Tuning a nanobody against a Bacteroidales hydrolase

The target is a YqiA/YcfP family alpha/beta fold hydrolase from Bacteroidales, possibly one domain of it.

Target sequence: MKKILFLHGFFATGSCPMARALKEAFEGTAVVQTPDLPLHPKEALKEIRSIIDREQPGLLLGNSCGSFLAQMLAPVVGIPALLGNPYFMMTEFLKERIG

Starting nanobody, numbered sequentially along the chain: QVQLQESGGGLVQAGGSLRLSCAASERTSSILAMGWFRQAPGREREFLAQIILFLDETYYAESVKDRTTISRDNAKNTVYLEMNNLNADDTGIYFCAAIVSFRPGSRPYYDYWGQGTQVTVSS

In silico complex, binder last:
Amino acid sequence: MKKILFLHGFFATGSCPMARALKEAFEGTAVVQTPDLPLHPKEALKEIRSIIDREQPGLLLGNSCGSFLAQMLAPVVGIPALLGNPYFMMTEFLKERIG
Amino acid sequence: QVQLQESGGGLVQAGGSLRLSCAASERTSSILAMGWFRQAPGREREFLAQIILFLDETYYAESVKDRTTISRDNAKNTVYLEMNNLNADDTGIYFCAAIVSFRPGSRPYYDYWGQGTQVTVSS
Repeated sequence: MKKILFLHGFFATGSCPMARALKEAFEGTAVVQTPDLPLHPKEALKEIRSIIDREQPGLLLGNSCGSFLAQMLAPVVGIPALLGNPYFMMTEFLKERIG
Repeated sequence: QVQLQESGGGLVQAGGSLRLSCAASERTSSILAMGWFRQAPGREREFLAQIILFLDETYYAESVKDRTTISRDNAKNTVYLEMNNLNADDTGIYFCAAIVSFRPGSRPYYDYWGQGTQVTVSS
């Protein structure tokens, strides 16, 4: 069965409504993993890389801030990504919230 | 539009080192990440290293992590690739690449690519 790794947005968790909807939508087709991610982008990237190395997902799905994380890691790990709700000012948003 | 210019390629002896530069025409604040790739004749393009500029986070391909460093000069919109202990398998064209925009897609991608610089390792 295909594995999908969902990366939630800054104000969400792995239990957010979108994560639950994705698990339901792919029931029987793919395993959708929806971990809780650390708030700080450096820590989130480290955790996501660890999950990817362990689970070897075939697809990354990001939402909002999670789309930024997916975009940064996709070329490093060679995994396709789908980016939901990308915000072109995301780096400025993250810079304001880091700390 | 971002234009990327690699420099520092050429002939290097086995066991030696390389230091490549990539100058970007755009201010670094508009570039999300920069990376290095290489392509040997008859082979697929290979990821080497990436730096996420505003986080100063670096990533390396497992095959080269022990002898490779990506770095940046904050003042010059320039990133560097250093690689030590070169061997013949390191011969190829080395490309700089940049991620500039946040966009929908279903594949790993860099938005802009340099023309590449040849590195040839001789014994």

All structures and binding effects here are computed, and none is measured.

Is L32I+S106L+P108F a downgrade from the starting nanobody? Yes, a predicted downgrade. Originally, binder L32 in CDR1 rests against target M72 and T91. In CDR3, S106 meets target L82, and P108 lies on target A74, P75 and G78. The variant has no reliable pose and no single mutation can be blamed, so the starting design remains the incumbent, the best so far.

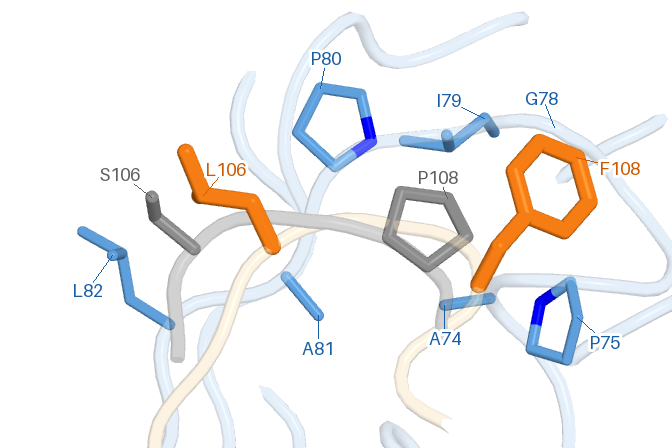
P108F and S106L near target A74, P75 and L82, with old side chains in gray, new ones in orange and target residues in blue. The close-ups each come from a single predicted structure, whose polar contacts are dashed; the description keeps to bonds found in a majority of the models.

What's the verdict on L55W? Unfavourable, with weaker predicted binding. Binder L55 in CDR2 touches target P41 and K42, and its backbone hydrogen-bonds to the latter. Tryptophan may be too bulky for that arrangement, though its placement is uncertain. Leucine stays.

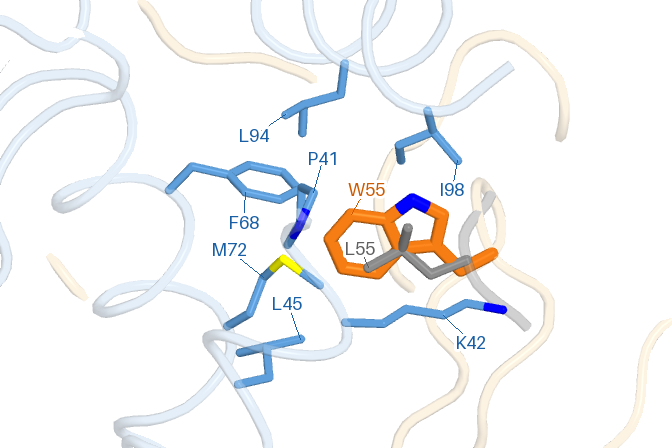
L55W beside target P41, K42 and L45.

Is P108I a gain or a loss for binding? A loss, by prediction, so it is dropped. Proline restricts the CDR3 backbone where it meets target A74, P75 and G78. Isoleucine is also nonpolar but may suit the loop's shape less well, an inference with no dependable pose to check it against.

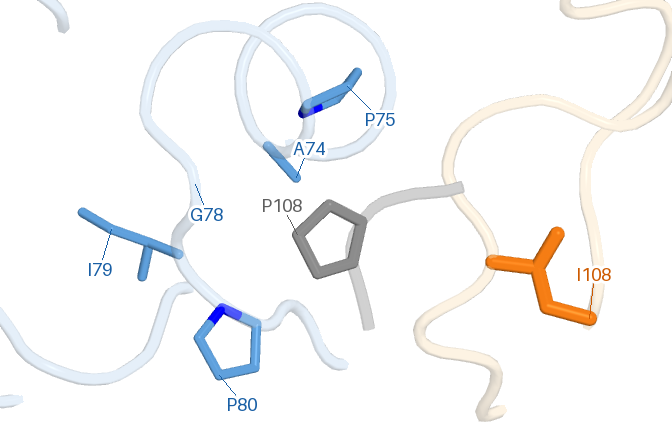
P108I laid onto the earlier pose, near target A74, P75 and G78.

Should Y59R count as a downgrade from the incumbent? Yes, it is modelled as one. Binder Y59 in CDR2 covers target L73 and V76, two nonpolar helix residues. The arginine variant cannot be placed with confidence, but a flexible, charged side chain plausibly suits that patch less than an aromatic ring. Tyrosine is kept.

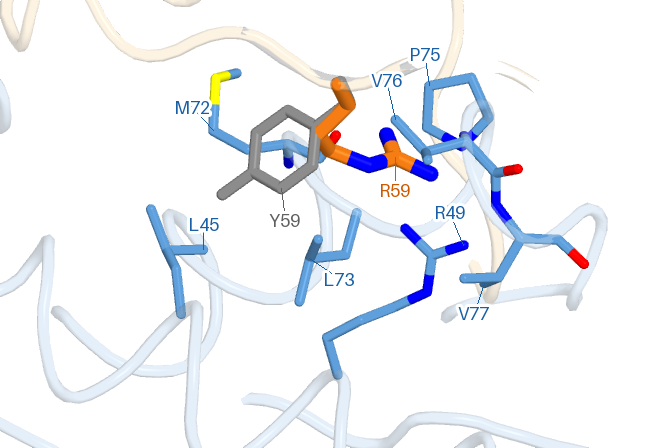
Y59R laid onto the earlier pose, near target R49, L73 and V76.

How does L32I+F54D+P108F fare? Unfavourably, with binding expected to weaken. Alongside two mutations seen earlier, this design replaces CDR2's F54, which sits against target F68, T91, L94 and K95. Burying aspartate there could be costly, but the pose is unresolved and the three effects cannot be separated. The incumbent holds.

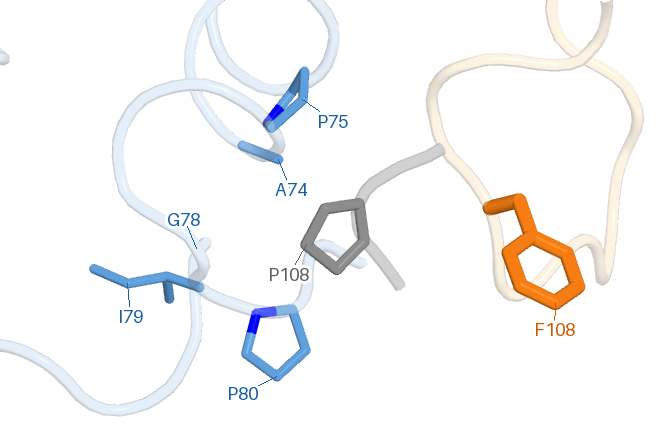
P108F laid onto the earlier pose, beside target A74, P75 and G78.

Does R103N+R107S+P108K bring a gain or a loss? Seemingly neither: the prediction is a wash, and the incumbent stays. Binder position 103 grazes target Q71 and L83 either way. Position 107 loses its faint contact with target P80 and A81, and K108 finds no lasting partner in place of the proline's. Meanwhile binder Y109 gains a hydrogen bond to the backbone of target A81, which may offset these CDR3 losses.

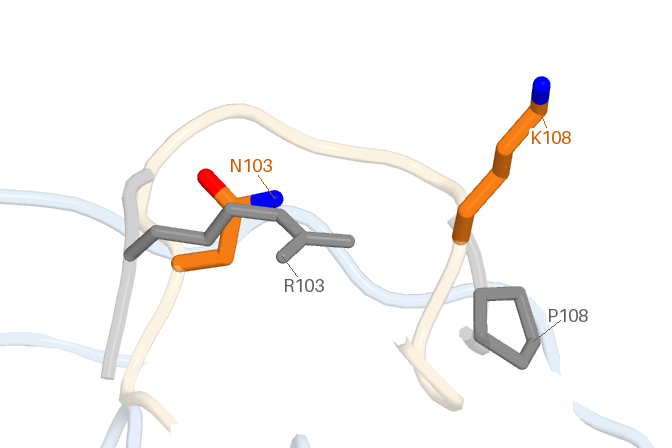
P108K and R103N, with the old binder laid onto the new pose.

Is F54V+F102N+G105S a step down? No, a predicted upgrade, and it becomes the incumbent. Binder V54 keeps target T91 and L94 while letting go of F68 and K95. In CDR3, F102 lay against target F68, Q71, P86, Y87 and M90, whereas N102 only brushes target Y87 and F88. Binder position 105 stays in light contact with target A81 and L83.

Elsewhere, binder L55 gains target F68 and binder Y59 gains target R49, while binder L32 loses target T91. Removing two large rings may let the nanobody settle differently, but no one mutation can take the credit.

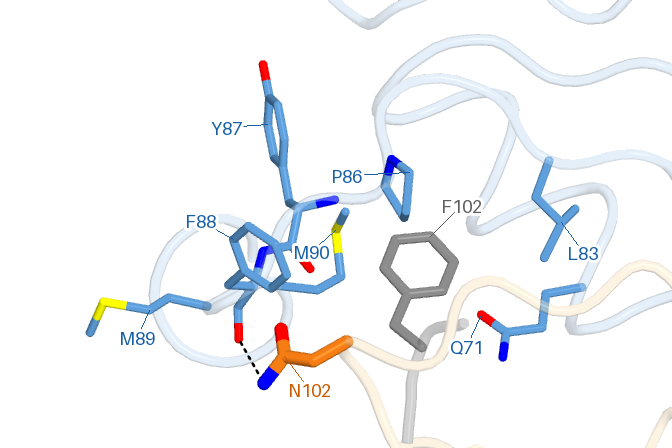
F102N among target Q71, P86, Y87 and F88.

What's the call on N102W? Unfavourable: computed binding weakens, so asparagine stays. Its light contact with target Y87 and F88 might suggest room to fill, yet tryptophan yields no trustworthy pose. This target loop may accommodate a small side chain more easily than a large ring.

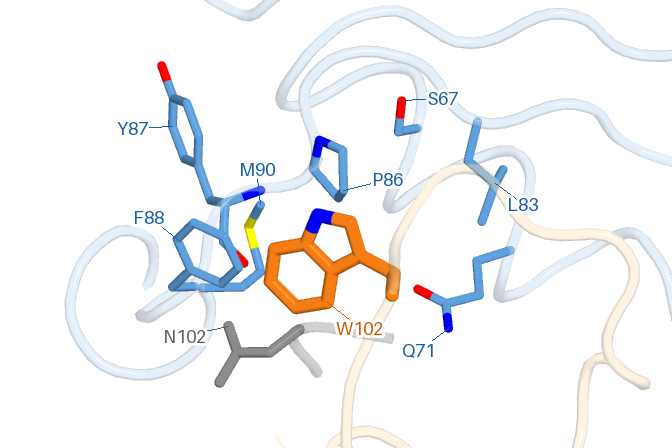
N102W laid onto the earlier pose, near target P86, Y87 and F88.

Would L55Q+E57W+S106Y be a gain or a loss? A large predicted loss, and it is set aside. In the incumbent, binder L55 nestles against target P41, K42 and F68, while binder E57 skims target K42 and binder S106 skims target A81 and L82. Lost nonpolar contact or added bulk could be responsible, and without a settled pose the cause stays open.

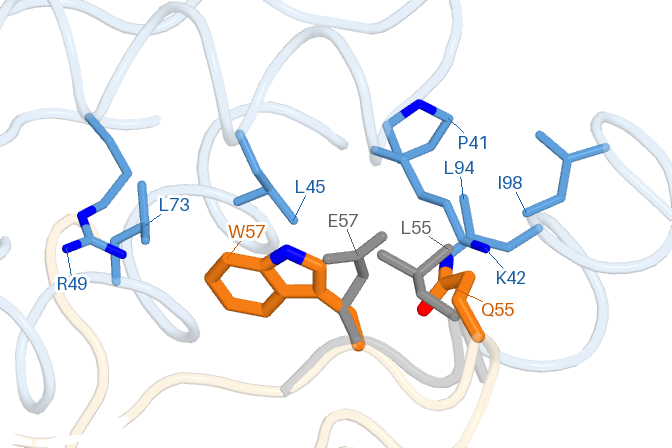
L55Q and E57W laid onto the earlier pose, near target P41, K42 and L45.

Should we consider E57L+Y59A+S106W a downgrade? Yes, a large one in the predictions. Binder E57 and S106 contribute little contact, but Y59 now spans target R49, L73 and V76, and alanine removes its ring. That fits the Y59R result, although the pose is uncertain and the other mutations may contribute. None is kept.

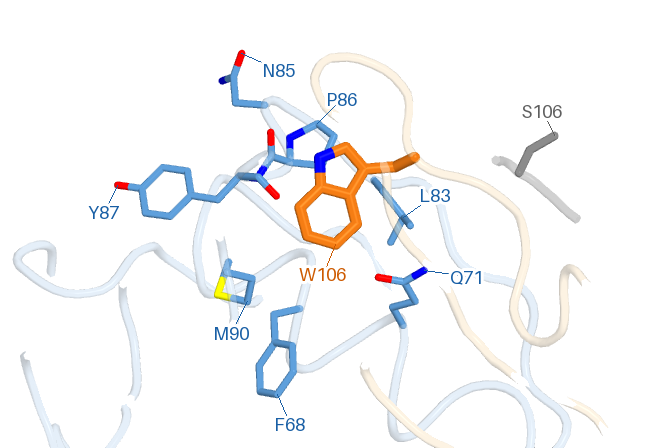
S106W laid onto the earlier pose, near target Q71, L83 and P86.

What's the verdict on L32N+L55I+Y109F? Unfavourable, with much weaker predicted binding. Binder L32 sits among nonpolar target F68, M72 and M90, where a short amide may fit poorly. L55I moves a branch next to the backbone that bonds to target K42, and Y109F strips the hydroxyl from a CDR3 ring touching target P75. No reliable pose distinguishes these explanations, and the incumbent stands.

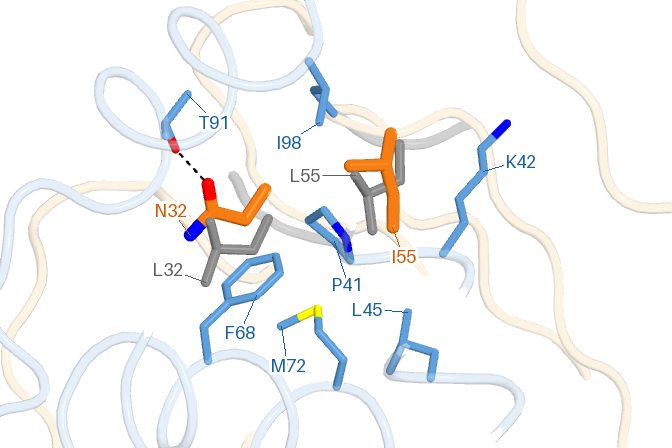
L55I and L32N with target P41, K42, F68 and M72.

Is L32K a gain or a loss? A computed gain, and it is carried forward. Lysine keeps contact with target F68 and M72, gives up M90 and adds a hydrogen bond to target Q71. Its long carbon chain seems to stand in for leucine while its amine reaches a polar partner. Binder P104 also gains a backbone hydrogen bond with target L83, while binder L55 loses target F68.

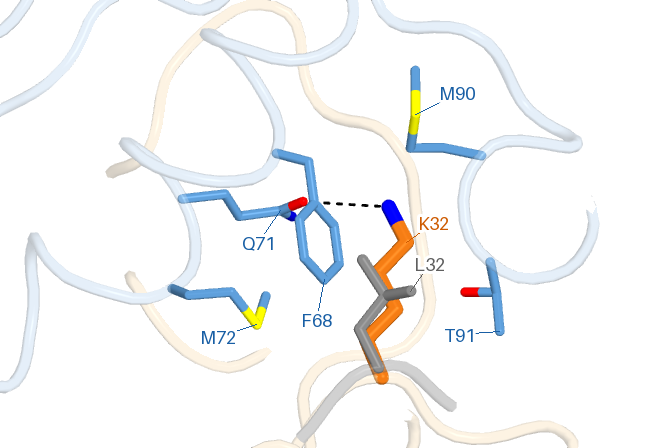
L32K beside target F68, Q71 and M72.

Is S106M a downgrade from the incumbent? No, a predicted upgrade, and it is adopted. In the L32K design, binder S106 lies against target A81 and hydrogen-bonds to its backbone through both main chain and side chain. Methionine merely brushes target P80.

Next door, however, binder S105 takes up a backbone bond with target A81 and leans on target Q71, while binder P104 loses its bond to target L83. Methionine's own contacts do not explain the gain, which may come from this shift in CDR3.

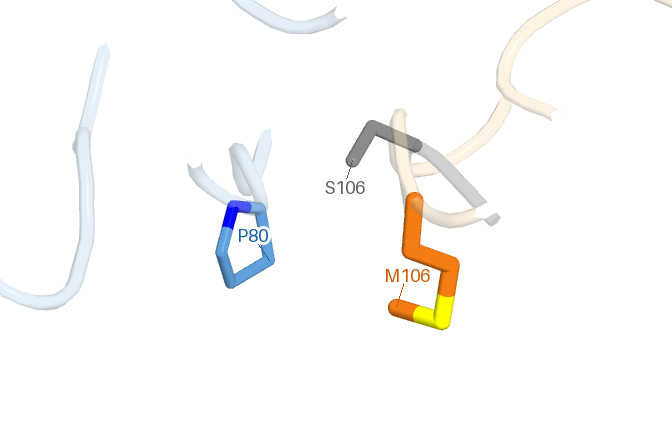
S106M near target P80, with the old binder laid onto the new pose.

How does K32I+N102F+S105D come out? Unfavourably, with far weaker modelled binding, so it is discarded. Isoleucine cannot make lysine's hydrogen bond to target Q71. Phenylalanine restores bulk where binder N102 now fits against target P86 and F88, and aspartate adds charge where binder S105 meets target Q71 and A81. Any of these could matter, as the variant has no convincing pose.

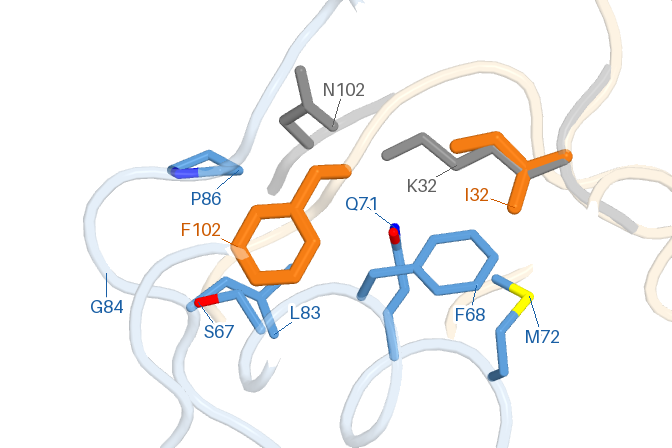
N102F and K32I laid onto the earlier pose, near target Q71, M72 and P86.

Does Y109Q amount to a gain or a loss? A large predicted loss, so tyrosine stays. In the incumbent, binder Y109 covers target A74, P75 and G78 and hydrogen-bonds to the backbone of target G78 and I79. Glutamine holds no stable contact. Binder S105 also loses target Q71 and A81, although binder M106 picks up target L82. The tyrosine appears to anchor the surrounding loop.

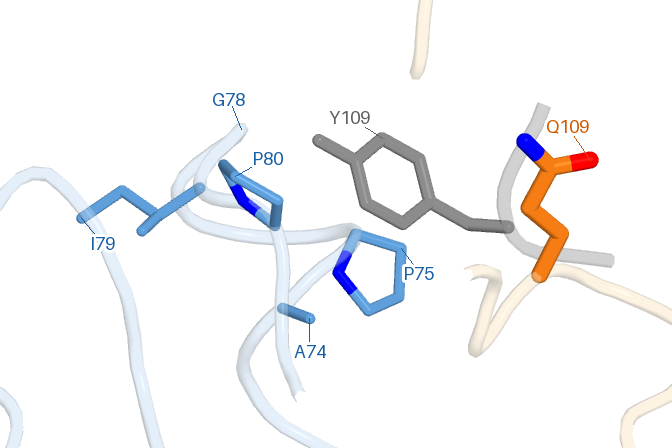
Y109Q beside target A74, P75, G78 and I79.

Should R103L be considered a downgrade? Yes, a predicted one, and arginine is retained. Either side chain at this CDR3 position only grazes target Q71 and L83, so direct contacts do not explain the result. Binder S105 loses its contact with target Q71, which hints at an indirect effect.

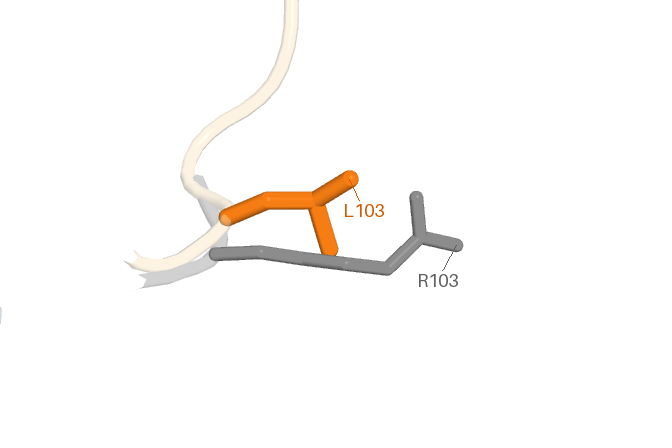
R103L in close-up, with no target residue near enough to draw.

The best design overall carries L32K+F54V+F102N+G105S+S106M and is predicted to bind far better than the start, with a confidently modelled interface.

Final sequence: QVQLQESGGGLVQAGGSLRLSCAASERTSSIKAMGWFRQAPGREREFLAQIILVLDETYYAESVKDRTTISRDNAKNTVYLEMNNLNADDTGIYFCAAIVSNRPSMRPYYDYWGQGTQVTVSS

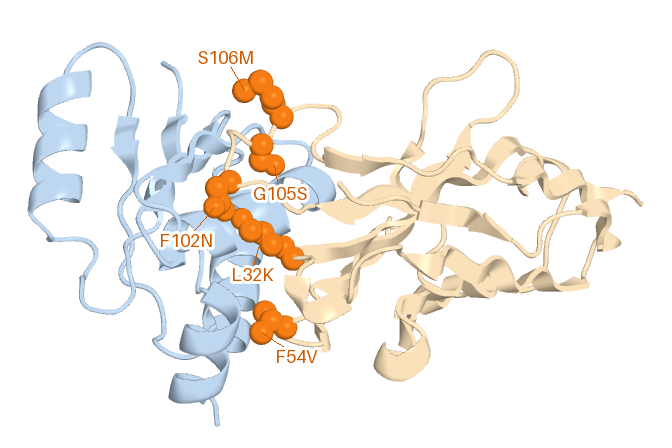
The whole final complex, with the target in pale blue, the binder in pale orange and the mutated side chains as orange spheres.

The predictions favor a binder that covers the target helix from Q71 to V76 with nonpolar surface and well-placed hydrogen bonds. Binder A33, F47, I52, I99 and Y110 supply surface, and Q50 and S101 supply bonds, though none of these is varied. Single mutations support a long side chain with a polar tip at binder position 32, reaching target Q71, and leucine at 55, beside target P41 and K42. They also support tyrosine at binder 59, over target L73 and V76, and especially at binder 109, against target A74, P75 and the adjoining backbone.

In CDR3, the predictions favor methionine at 106 and arginine at 103, despite their sparse contacts, with S105 bonded to the backbone of target A81. The smaller binder residues V54 and N102 are favored as a group with S105. They disfavor tryptophan at binder 55 or 102, arginine at 59, leucine at 103, glutamine at 109 and, in the starting design, isoleucine at 108.